# Mutational analysis of a minibinder against an ATP-grasp domain-containing protein

The target is an ATP-grasp domain-containing protein from Enterobacterales.

Target sequence: RSIKGREIECAVLGNDNPQASTCGEIVLNSEFYAYDTKYIDDNGAQVVVPAQIPSGVNDKIRAIAIQAYQTLGCAGMARVDVFLTADNEVVINEINTLPGFTNISMYPKLWQASGLGYTDLISRLIELALERHTANNALKTTM

Starting binder sequence: QTLEEALREAFGYKFERFKKVPYITGFVLRIRDKNGDEVIVVLKNTPDGLDVYVVDSEEDIPI

In silico complex, binder last:
């Protein structure tokens, strides 16, 4: 909150080889778009997917999201939220390992905009959970 | 598209709904892993988000 900038969100999916979605943006419009509640969430924010940012900035945020995901040892899925400053500096805000998952939630919207539909995303999450389980069992049987 | 519809499209009737506390929708999928062992995959959708994980036995399935 002390950092001024645009709130950008990026979905990350995977275990050892994670992939990042195209970015989305949360636009606060309580002062400007208060009368248009059709697309406003609980905080009066509008979700814009894909984010209206240059492709180079999009790629930079995607790379940072993957790096943060891996550094923190995340697995399966996470949504990485960043602030994008006026100088195009990227500041990590938070990493949400349990993002909302309704058909109107940001995480599945990000993947749908990236070409991964809801059913395929669910199937991928199941595959990733099985992969982790298989790996964990291999460690248990190794003396 | 709902979680149930997605599961039915991907896995047919290999899953079952489990009942839990209000505002939680969950499904159990019993499938075989790469080694041929039966595993139990839990998909737990709550207001906080979707959690997808494997449990080792029936007693670990959320109530």
């Amino acid at each position: 909150r002390s950092i001024k900038g645009r709130e950008i969100e990026c979905a990350v999916l995977g275990n050892d080889n994670p992939q990042a979605s195209t970015c989305g943006e949360i636009v606060l419009n309580s002062e400007f778009y208060a009368y248009d509640t059709k697309y406003i969430d609980d905080n009066g924010a509008q979700v814009v997917v894909p984010a209206q940012i240059p492709s180079g900035v999009n790629d930079k945020i995607r790379a940072i999201a993957i790096q943060a995901y891996q550094t923190l040892g995340c697995a399966g899925m996470a949504r990485v939220d960043v602030f994008l400053t006026a100088d195009n500096e990227v500041v990590i805000n938070e990493i949400n390992t349990l993002p909302g998952f309704t058909n109107i939630s940001m995480y599945p919207k990000l993947w749908q905009a990236s070409g991964l539909g809801y059913t395929d995303l669910i199937s991928r999450l199941i595959e990733l959970a099985l992969e982790r389980h298989t790996a964990n069992n291999a460690l248990k049987t190794t003396m | 598209q709902t979680l149930e519809e997605a599961l039915r499209e991907a896995f047919g009737y290999k899953f079952e709904r489990f009942k839990k506390v209000p505002y939680i929708t969950g499904f159990v999928l019993r499938i075989r892993d790469k080694n041929g062992d039966e595993v139990i995959v839990v998909l737990k959708n709550t207001p906080d988000g979707l959690d997808v994980y494997v449990v080792d036995s029936e007693e670990d399935i959320p109530i």

All structures and binding outcomes described here are computed, not measured.

## The binder's helix and strands 3 and 4

Trial 1 mutates binder Thr2 to Val, Ala6 to Leu and Leu50 to Val, and is predicted to weaken binding greatly. In the starting design, Thr2 grazes target Tyr118, Ala6 in the helix rests against target Tyr118 and Thr119, and Leu50 in strand 4 meets target Phe101. The variant cannot be placed reliably on the target. Crowding by the larger leucine at position 6 is one possible cause, but no mutation is isolated. The starting design remains the current lead.

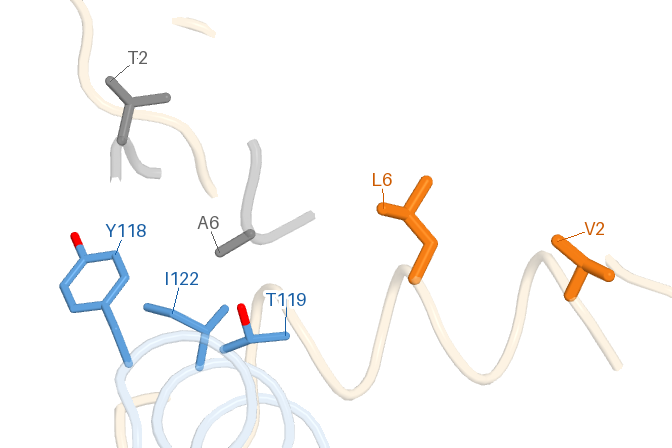
Binder Ala6 to Leu and Thr2 to Val, laid onto the earlier pose, with old side chains gray, new ones orange, and target Tyr118, Thr119 and Ile122 blue. The close-ups each come from a single predicted structure, whose polar contacts are dashed; a bond that most other predictions lack is treated as absent in the text.

Trial 2, binder Val41 to Phe, scores far below the current lead. Val41 extends from strand 3 onto Ile126 and Leu130, nonpolar residues one turn apart on a target helix. With phenylalanine, no dependable binding arrangement emerges, which suggests that this space suits a compact side chain and cannot take an aromatic ring.

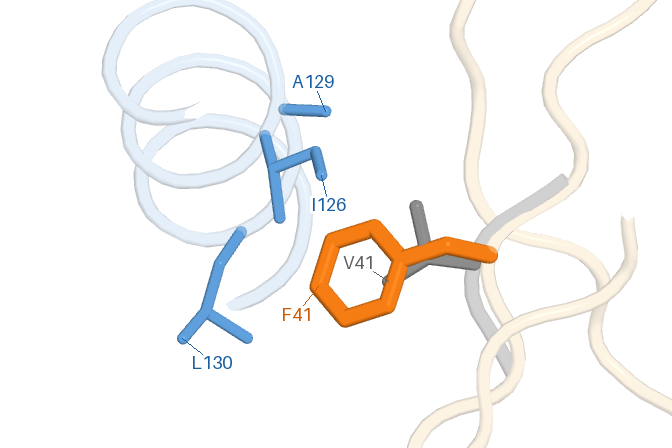
Binder Val41 to Phe beside target Ile126, Ala129 and Leu130.

In trial 3, binder Leu50 to Met leaves predicted binding about the same. Methionine keeps the contact with target Phe101 and reaches target Met77, while its backbone hydrogen-bonds to that of target Pro99. A flexible nonpolar chain appears acceptable here, but the extra contacts bring no clear benefit, and Leu50 is retained.

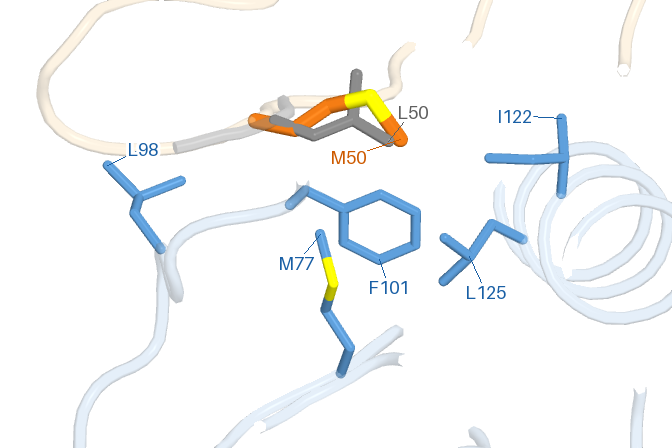
Binder Leu50 to Met among target Met77, Leu98, Phe101, Ile122 and Leu125.

Trial 4 combines binder Glu9 to Asn, Val41 to Leu and Leu50 to Arg, and is predicted to destabilize the complex severely. The variant has no reliable pose, so only the old contacts offer clues. Asparagine may be too short to keep Glu9's hydrogen bond to target Thr119, leucine may crowd target Ile126 and Leu130, and arginine would bring charge beside nonpolar target Phe101.

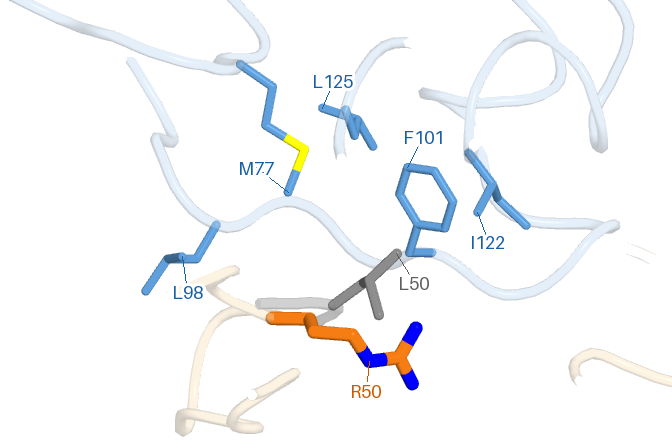
Binder Leu50 to Arg with target Met77, Leu98, Phe101, Ile122 and Leu125.

With binder Leu3 to Tyr, Asp33 to Asn and Leu50 to Ile, trial 5 is inferior by the score. Tyr3 lies against target Ile122 as leucine does, and position 33 has no lasting target contact in either form. Ile50 keeps target Phe101 and adds Met77 and a backbone hydrogen bond to Pro99. Binder Gln1 loses its packing against target Tyr118, perhaps because the bulkier Tyr3 shifts the N-terminus.

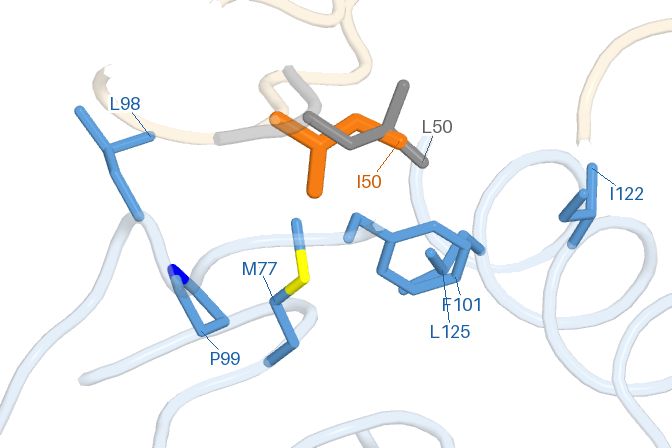
Binder Leu50 to Ile with target Met77, Leu98, Pro99, Phe101, Ile122 and Leu125.

Trial 6 changes only binder Val54 to Leu and is predicted to impair binding. Both side chains reach from strand 4 to target Ala129, Leu130 and His133, but in the variant binder Val41 loses contact with target Leu130. The longer leucine may hold the neighboring strand away from the target helix.

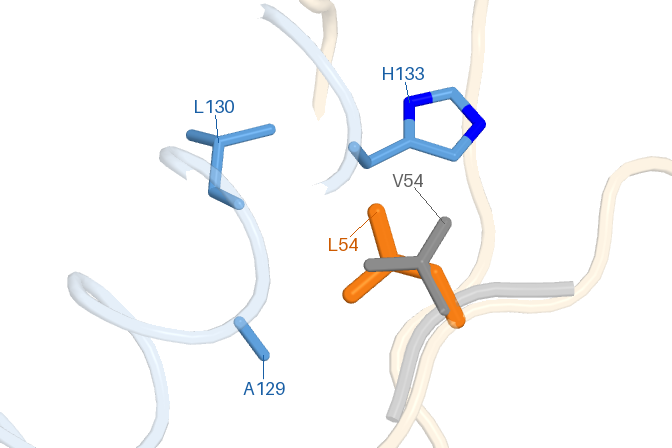
Binder Val54 to Leu against target Ala129, Leu130 and His133.

Trial 7 introduces binder Leu7 to Arg, Leu43 to Met and Leu50 to Phe, and scores far below the current lead. Met43 adds target Ile122 to its Ile126 contact, and Phe50 gains target Met77 and the backbone bond to Pro99. However, Arg7 puts a charge near target Ile122, which leucine only brushes. Binder Gln1 also stops packing against target Tyr118, and binder Glu9 releases target Thr119. These losses plausibly outweigh the gains along the strands.

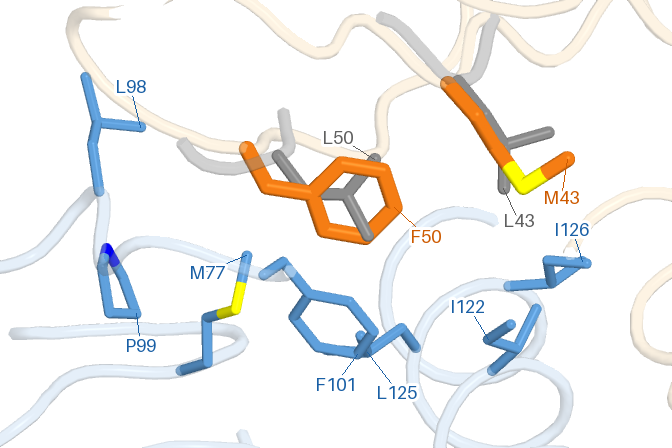
Binder Leu50 to Phe and Leu43 to Met with target Met77, Leu98, Pro99, Phe101, Ile122, Leu125 and Ile126.

## The binder's N-terminus and helix

In trial 8, binder Gln1 to Met, Phe11 to Tyr and Asp51 to Glu together score about level with the current lead. Met1 stays against target Tyr118 but lacks glutamine's hydrogen bond to target Thr119. Tyr11 preserves the ring contact with target Ile126, while Glu51 has a looser contact with target Leu98 than aspartate does. The effects are either small or offsetting, and none of the mutations is kept.

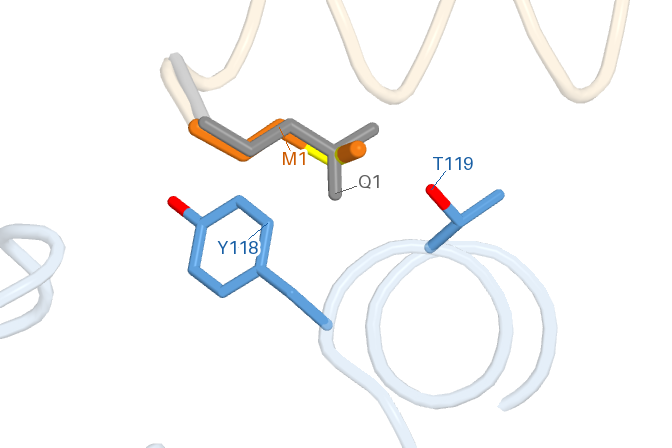
Binder Gln1 to Met near target Tyr118 and Thr119.

Binder Ala6 to Gly, in trial 9, is predicted to weaken binding. Alanine's methyl group sits against target Tyr118 and Thr119, whereas glycine only skims target Thr119 and Ile122. New contacts from binder Leu7 to target Ile122 and binder Leu50 to target Met77 do not compensate. The methyl probably fills a small space, and glycine is also less favorable in a helix.

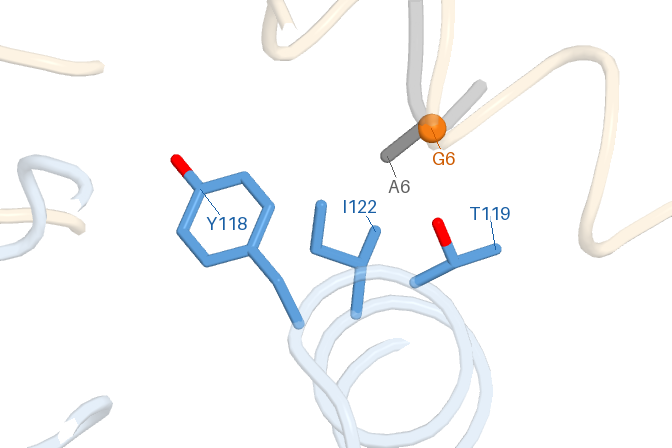
Binder Ala6 to Gly beside target Tyr118, Thr119 and Ile122.

Binder Phe11 to Val, in trial 10, is predicted to strengthen binding. Phenylalanine rests on target Ile126, which valine hardly reaches, and binder Leu43 loses its packing against that residue too. These reduced contacts do not explain the gain. The variant becomes the current lead, carrying Val11 forward.

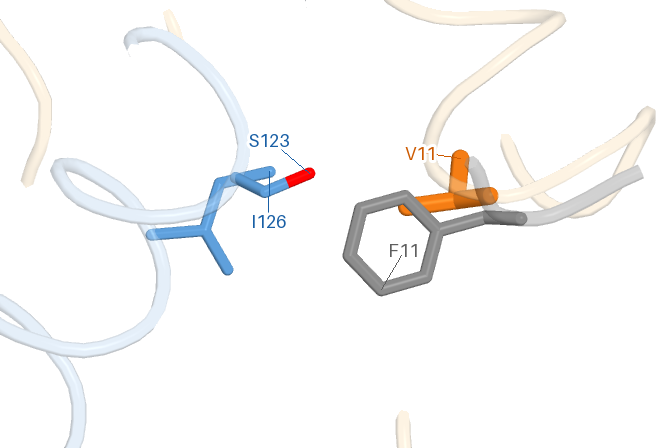
Binder Phe11 to Val near target Ser123 and Ile126.

## The binder's loops and strand 2

Trial 11 mutates binder Lys14 to Glu, Ile31 to Arg and Asp48 to Glu, and is superior by the score. Loop position 14 has no stable target contact before or after, and position 48 stays at the fringe of target Leu98, Pro99 and Gly100. Arg31 keeps isoleucine's contact with target Leu130, presumably through its hydrocarbon stem.

Elsewhere, binder Lys34 gains target Thr134, binder Leu50 gains target Met77 and the backbone bond to Pro99, and binder Val52 loses target Ile126. Better seating at both ends of the sheet may account for the gain, though no single mutation can be credited. All three join Val11 in the current lead.

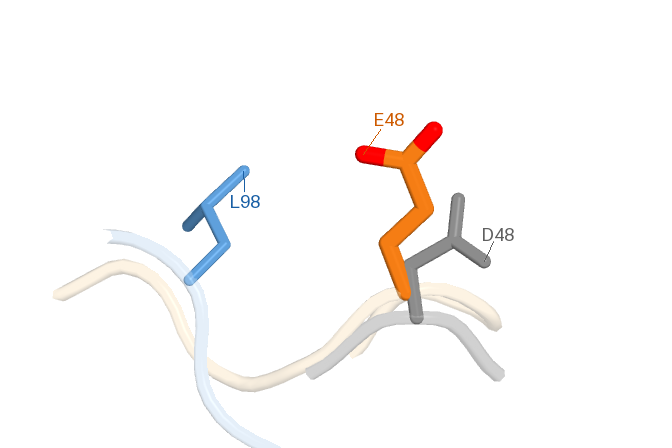
Binder Asp48 to Glu next to target Leu98.

Trial 12 makes binder Gln1 to Met, Arg31 to Met and Lys34 to Leu, and is predicted to impair binding greatly. Met1 keeps target Tyr118 but trades the hydrogen bond to target Thr119 for a backbone bond to Asn103. Met31 reaches target Ile126 as well as Leu130. Leu34 gives up lysine's contact with target Thr134, and binder Leu50 leaves target Met77. Extra nonpolar packing at the center seems not to repay losses at the edges.

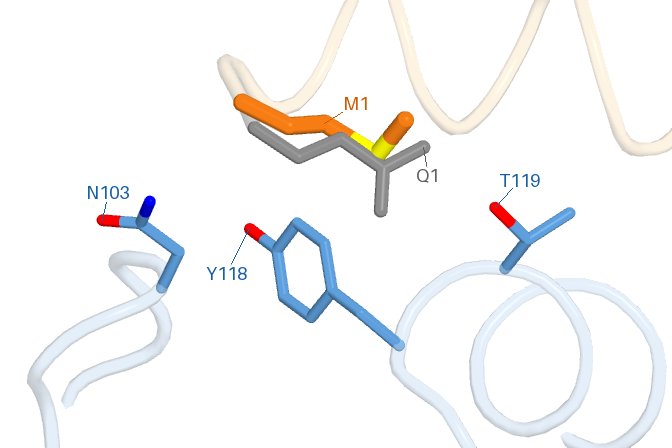
Binder Gln1 to Met with target Asn103, Tyr118 and Thr119.

For trial 13, binder Arg31 to Met, Val41 to Tyr and Leu50 to Lys are predicted to destabilize the complex severely. No trustworthy pose is obtained. Tyrosine may overfill valine's place on target Ile126 and Leu130, consistent with trial 2, and lysine would bring charge to leucine's site on target Met77 and Phe101. The share of Met31 cannot be separated.

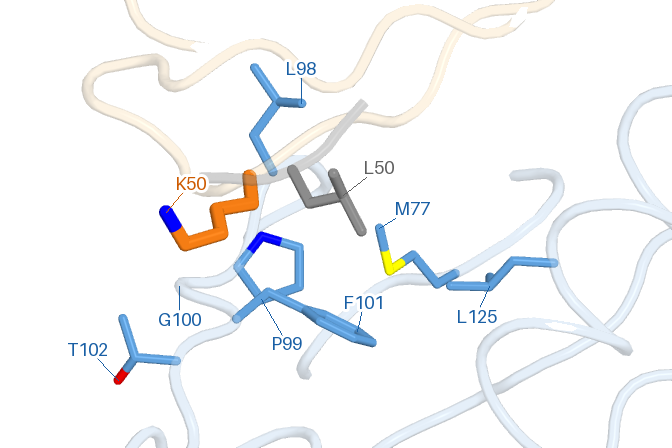
Binder Leu50 to Lys, laid onto the earlier pose, with target Met77, Leu98, Pro99, Gly100, Phe101, Thr102 and Leu125.

## The target's Leu98 loop and long helix

Trial 14, with binder Glu9 to Tyr, Arg31 to Lys and Gly49 to Ala, scores far below the current lead. Tyr9 still touches target Thr119 but loses the hydrogen bond, and Lys31 largely withdraws from target Leu130. Ala49 presses on target Leu98, which glycine only approaches, and may displace strand 4: binder Leu50 loses target Met77 and the Pro99 backbone bond. Binder Lys34 also leaves target Thr134, and new packing on target Ile122 and Ile126 fails to compensate.

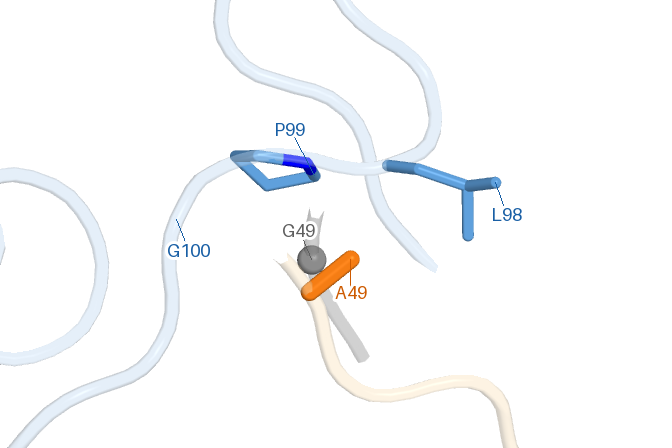
Binder Gly49 to Ala beside target Leu98, Pro99 and Gly100.

In trial 15, binder Gln1 to Ser, Val39 to Asp and Leu43 to Phe are predicted to weaken binding sharply. The short Ser1 loses both target Tyr118 and Thr119. Val39 lies against target His133, whereas Asp39 meets target Leu130, probably a poor partner for a carboxylate. Phe43 makes fuller contact with target Ile122 and Ile126 than leucine does, but binder Glu9, Arg31 and Lys34 all lose packing.

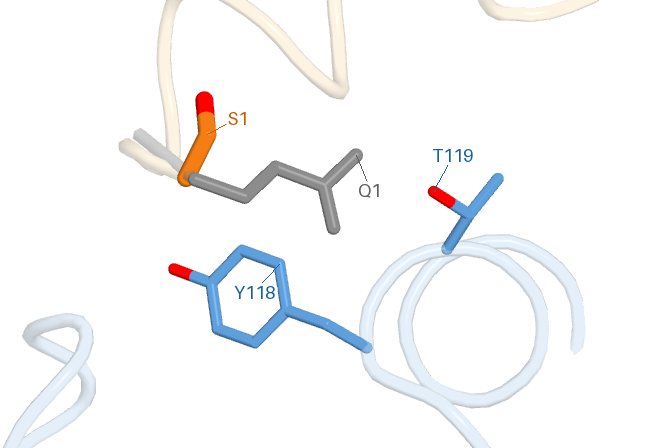
Binder Gln1 to Ser near target Tyr118 and Thr119.

Trial 16 alters strand 4 with binder Asp51 to Arg, Val52 to Leu and Val54 to Ile, and is far inferior by the score. Arg51 loosens the contact with target Leu98. Leu52 adds target Ile126 to Leu125 but loses the backbone hydrogen bond to target Arg132, while Ile54 keeps valine's partners. Binder Leu50 loses target Met77 and the Pro99 bond, so the larger side chains may be lifting the strand away from its hydrogen-bond partners.

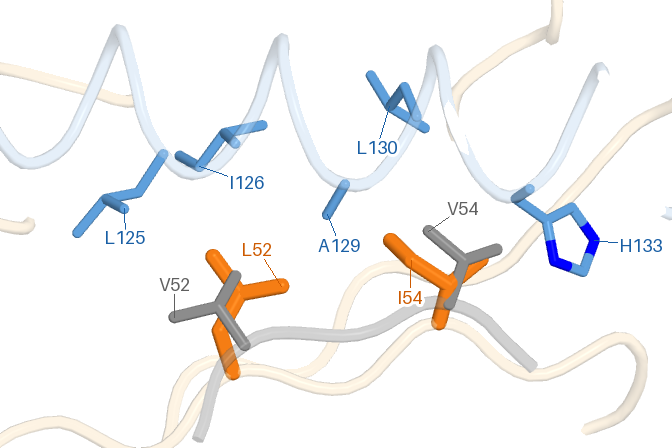
Binder Val54 to Ile and Val52 to Leu with target Leu125, Ile126, Ala129, Leu130 and His133.

## The target surface facing the binder's helix

Trial 17, binder Val11 to Tyr, leaves predicted binding essentially unchanged. The ring settles on target Ile126, which valine only grazes, and binder Leu29, Leu43 and Val52 regain that residue too. Position 11 can thus accommodate a ring, so small size alone is unlikely to explain trial 10. Val11 stays in the current lead.

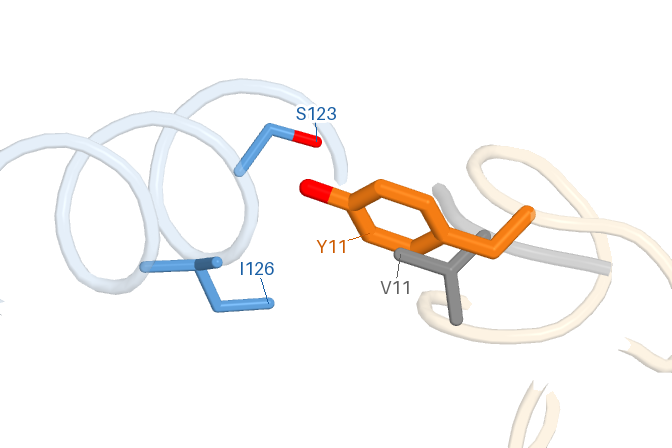
Binder Val11 to Tyr near target Ser123 and Ile126.

Trial 18 combines binder Gln1 to Lys, Leu3 to Asp and Tyr53 to Met, and is predicted to impair binding severely. Lys1 leaves target Tyr118 and Thr119 and only brushes Asn103. Asp3 meets target Thr102 instead of Phe101 and Ile122, as might be expected of a charge avoiding a nonpolar patch. Met53 loses tyrosine's faint contacts with target Ala129 and Arg132. Binder Glu9 loses packing and Leu50 loses its backbone bond, suggesting a broader shift.

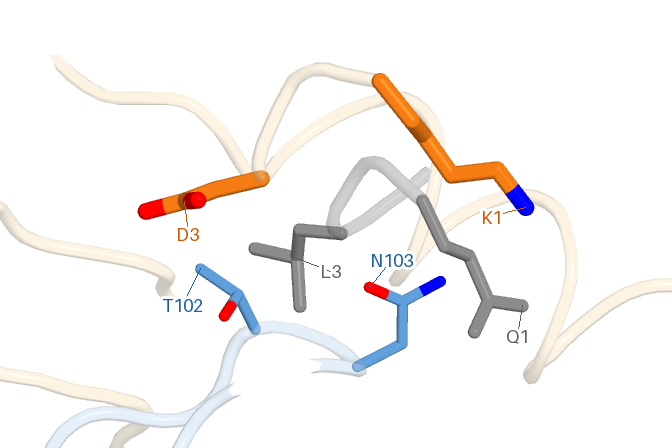
Binder Leu3 to Asp and Gln1 to Lys near target Thr102 and Asn103, with the old binder laid onto the new pose.

In trial 19, binder Ala10 to His scores below the current lead. Alanine has only marginal contact with target Thr119 and Ser123, whereas histidine lies against Ser123 and hydrogen-bonds to it. Binder Leu43 and Val52 also gain target Ile126. The contacts do not explain the decline, although partly burying a larger polar ring may cost more than the bond returns.

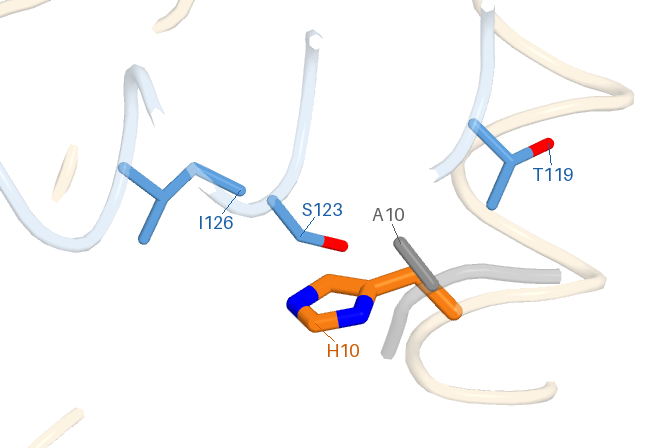
Binder Ala10 to His with target Thr119, Ser123 and Ile126.

## The whole interface

The best design is that of trial 11, which carries Phe11 to Val, Lys14 to Glu, Ile31 to Arg and Asp48 to Glu. It scores far above the starting design, and its interface is predicted with confidence.

Final binder sequence: QTLEEALREAVGYEFERFKKVPYITGFVLRRRDKNGDEVIVVLKNTPEGLDVYVVDSEEDIPI

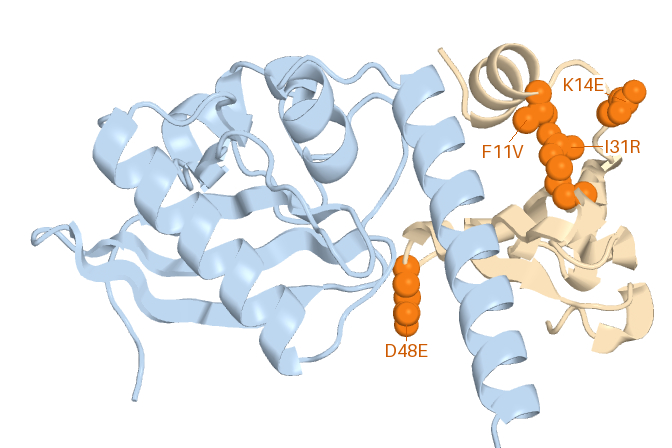
The final complex, with the target pale blue, the binder pale orange, and side chains that differ from the start shown as orange spheres.

The predictions favor a binder that covers the nonpolar face of the target's long helix with closely fitting side chains and hydrogen-bonds around its edges. At one end, binder Gln1 and Glu9 supply polar groups for target Thr119, the small Ala6 fits against target Tyr118 and Thr119, and the nonpolar Leu3 bridges target Phe101 and Ile122.

In the binder's sheet, compact valines are favored: Val41 on target Ile126 and Leu130, Val52 on target Leu125, Val54 on target Ala129, Leu130 and His133, and Val39 on target His133. Position 50 suits leucine or methionine against target Met77 and Phe101, next to binder Asp51 on target Leu98. Backbone hydrogen bonds from positions 50 and 52 tie strand 4 to target Pro99 and Arg132. At the far end, the long side chains of binder Arg31 and Lys34 lie on target Leu130 and Thr134, and binder Asp56 hydrogen-bonds to target His133. At position 11, valine is preferred to phenylalanine, and tyrosine does about as well as valine in the final design.

The single-mutation predictions argue against phenylalanine at binder position 41, leucine at 54, glycine at 6 and histidine at 10. With less certainty, the combined mutations argue against charge at 3, 39 or 50, and against added bulk that disturbs the backbone bonds of strand 4. Additional contacts, particularly with target Ile126, do not by themselves improve predicted binding.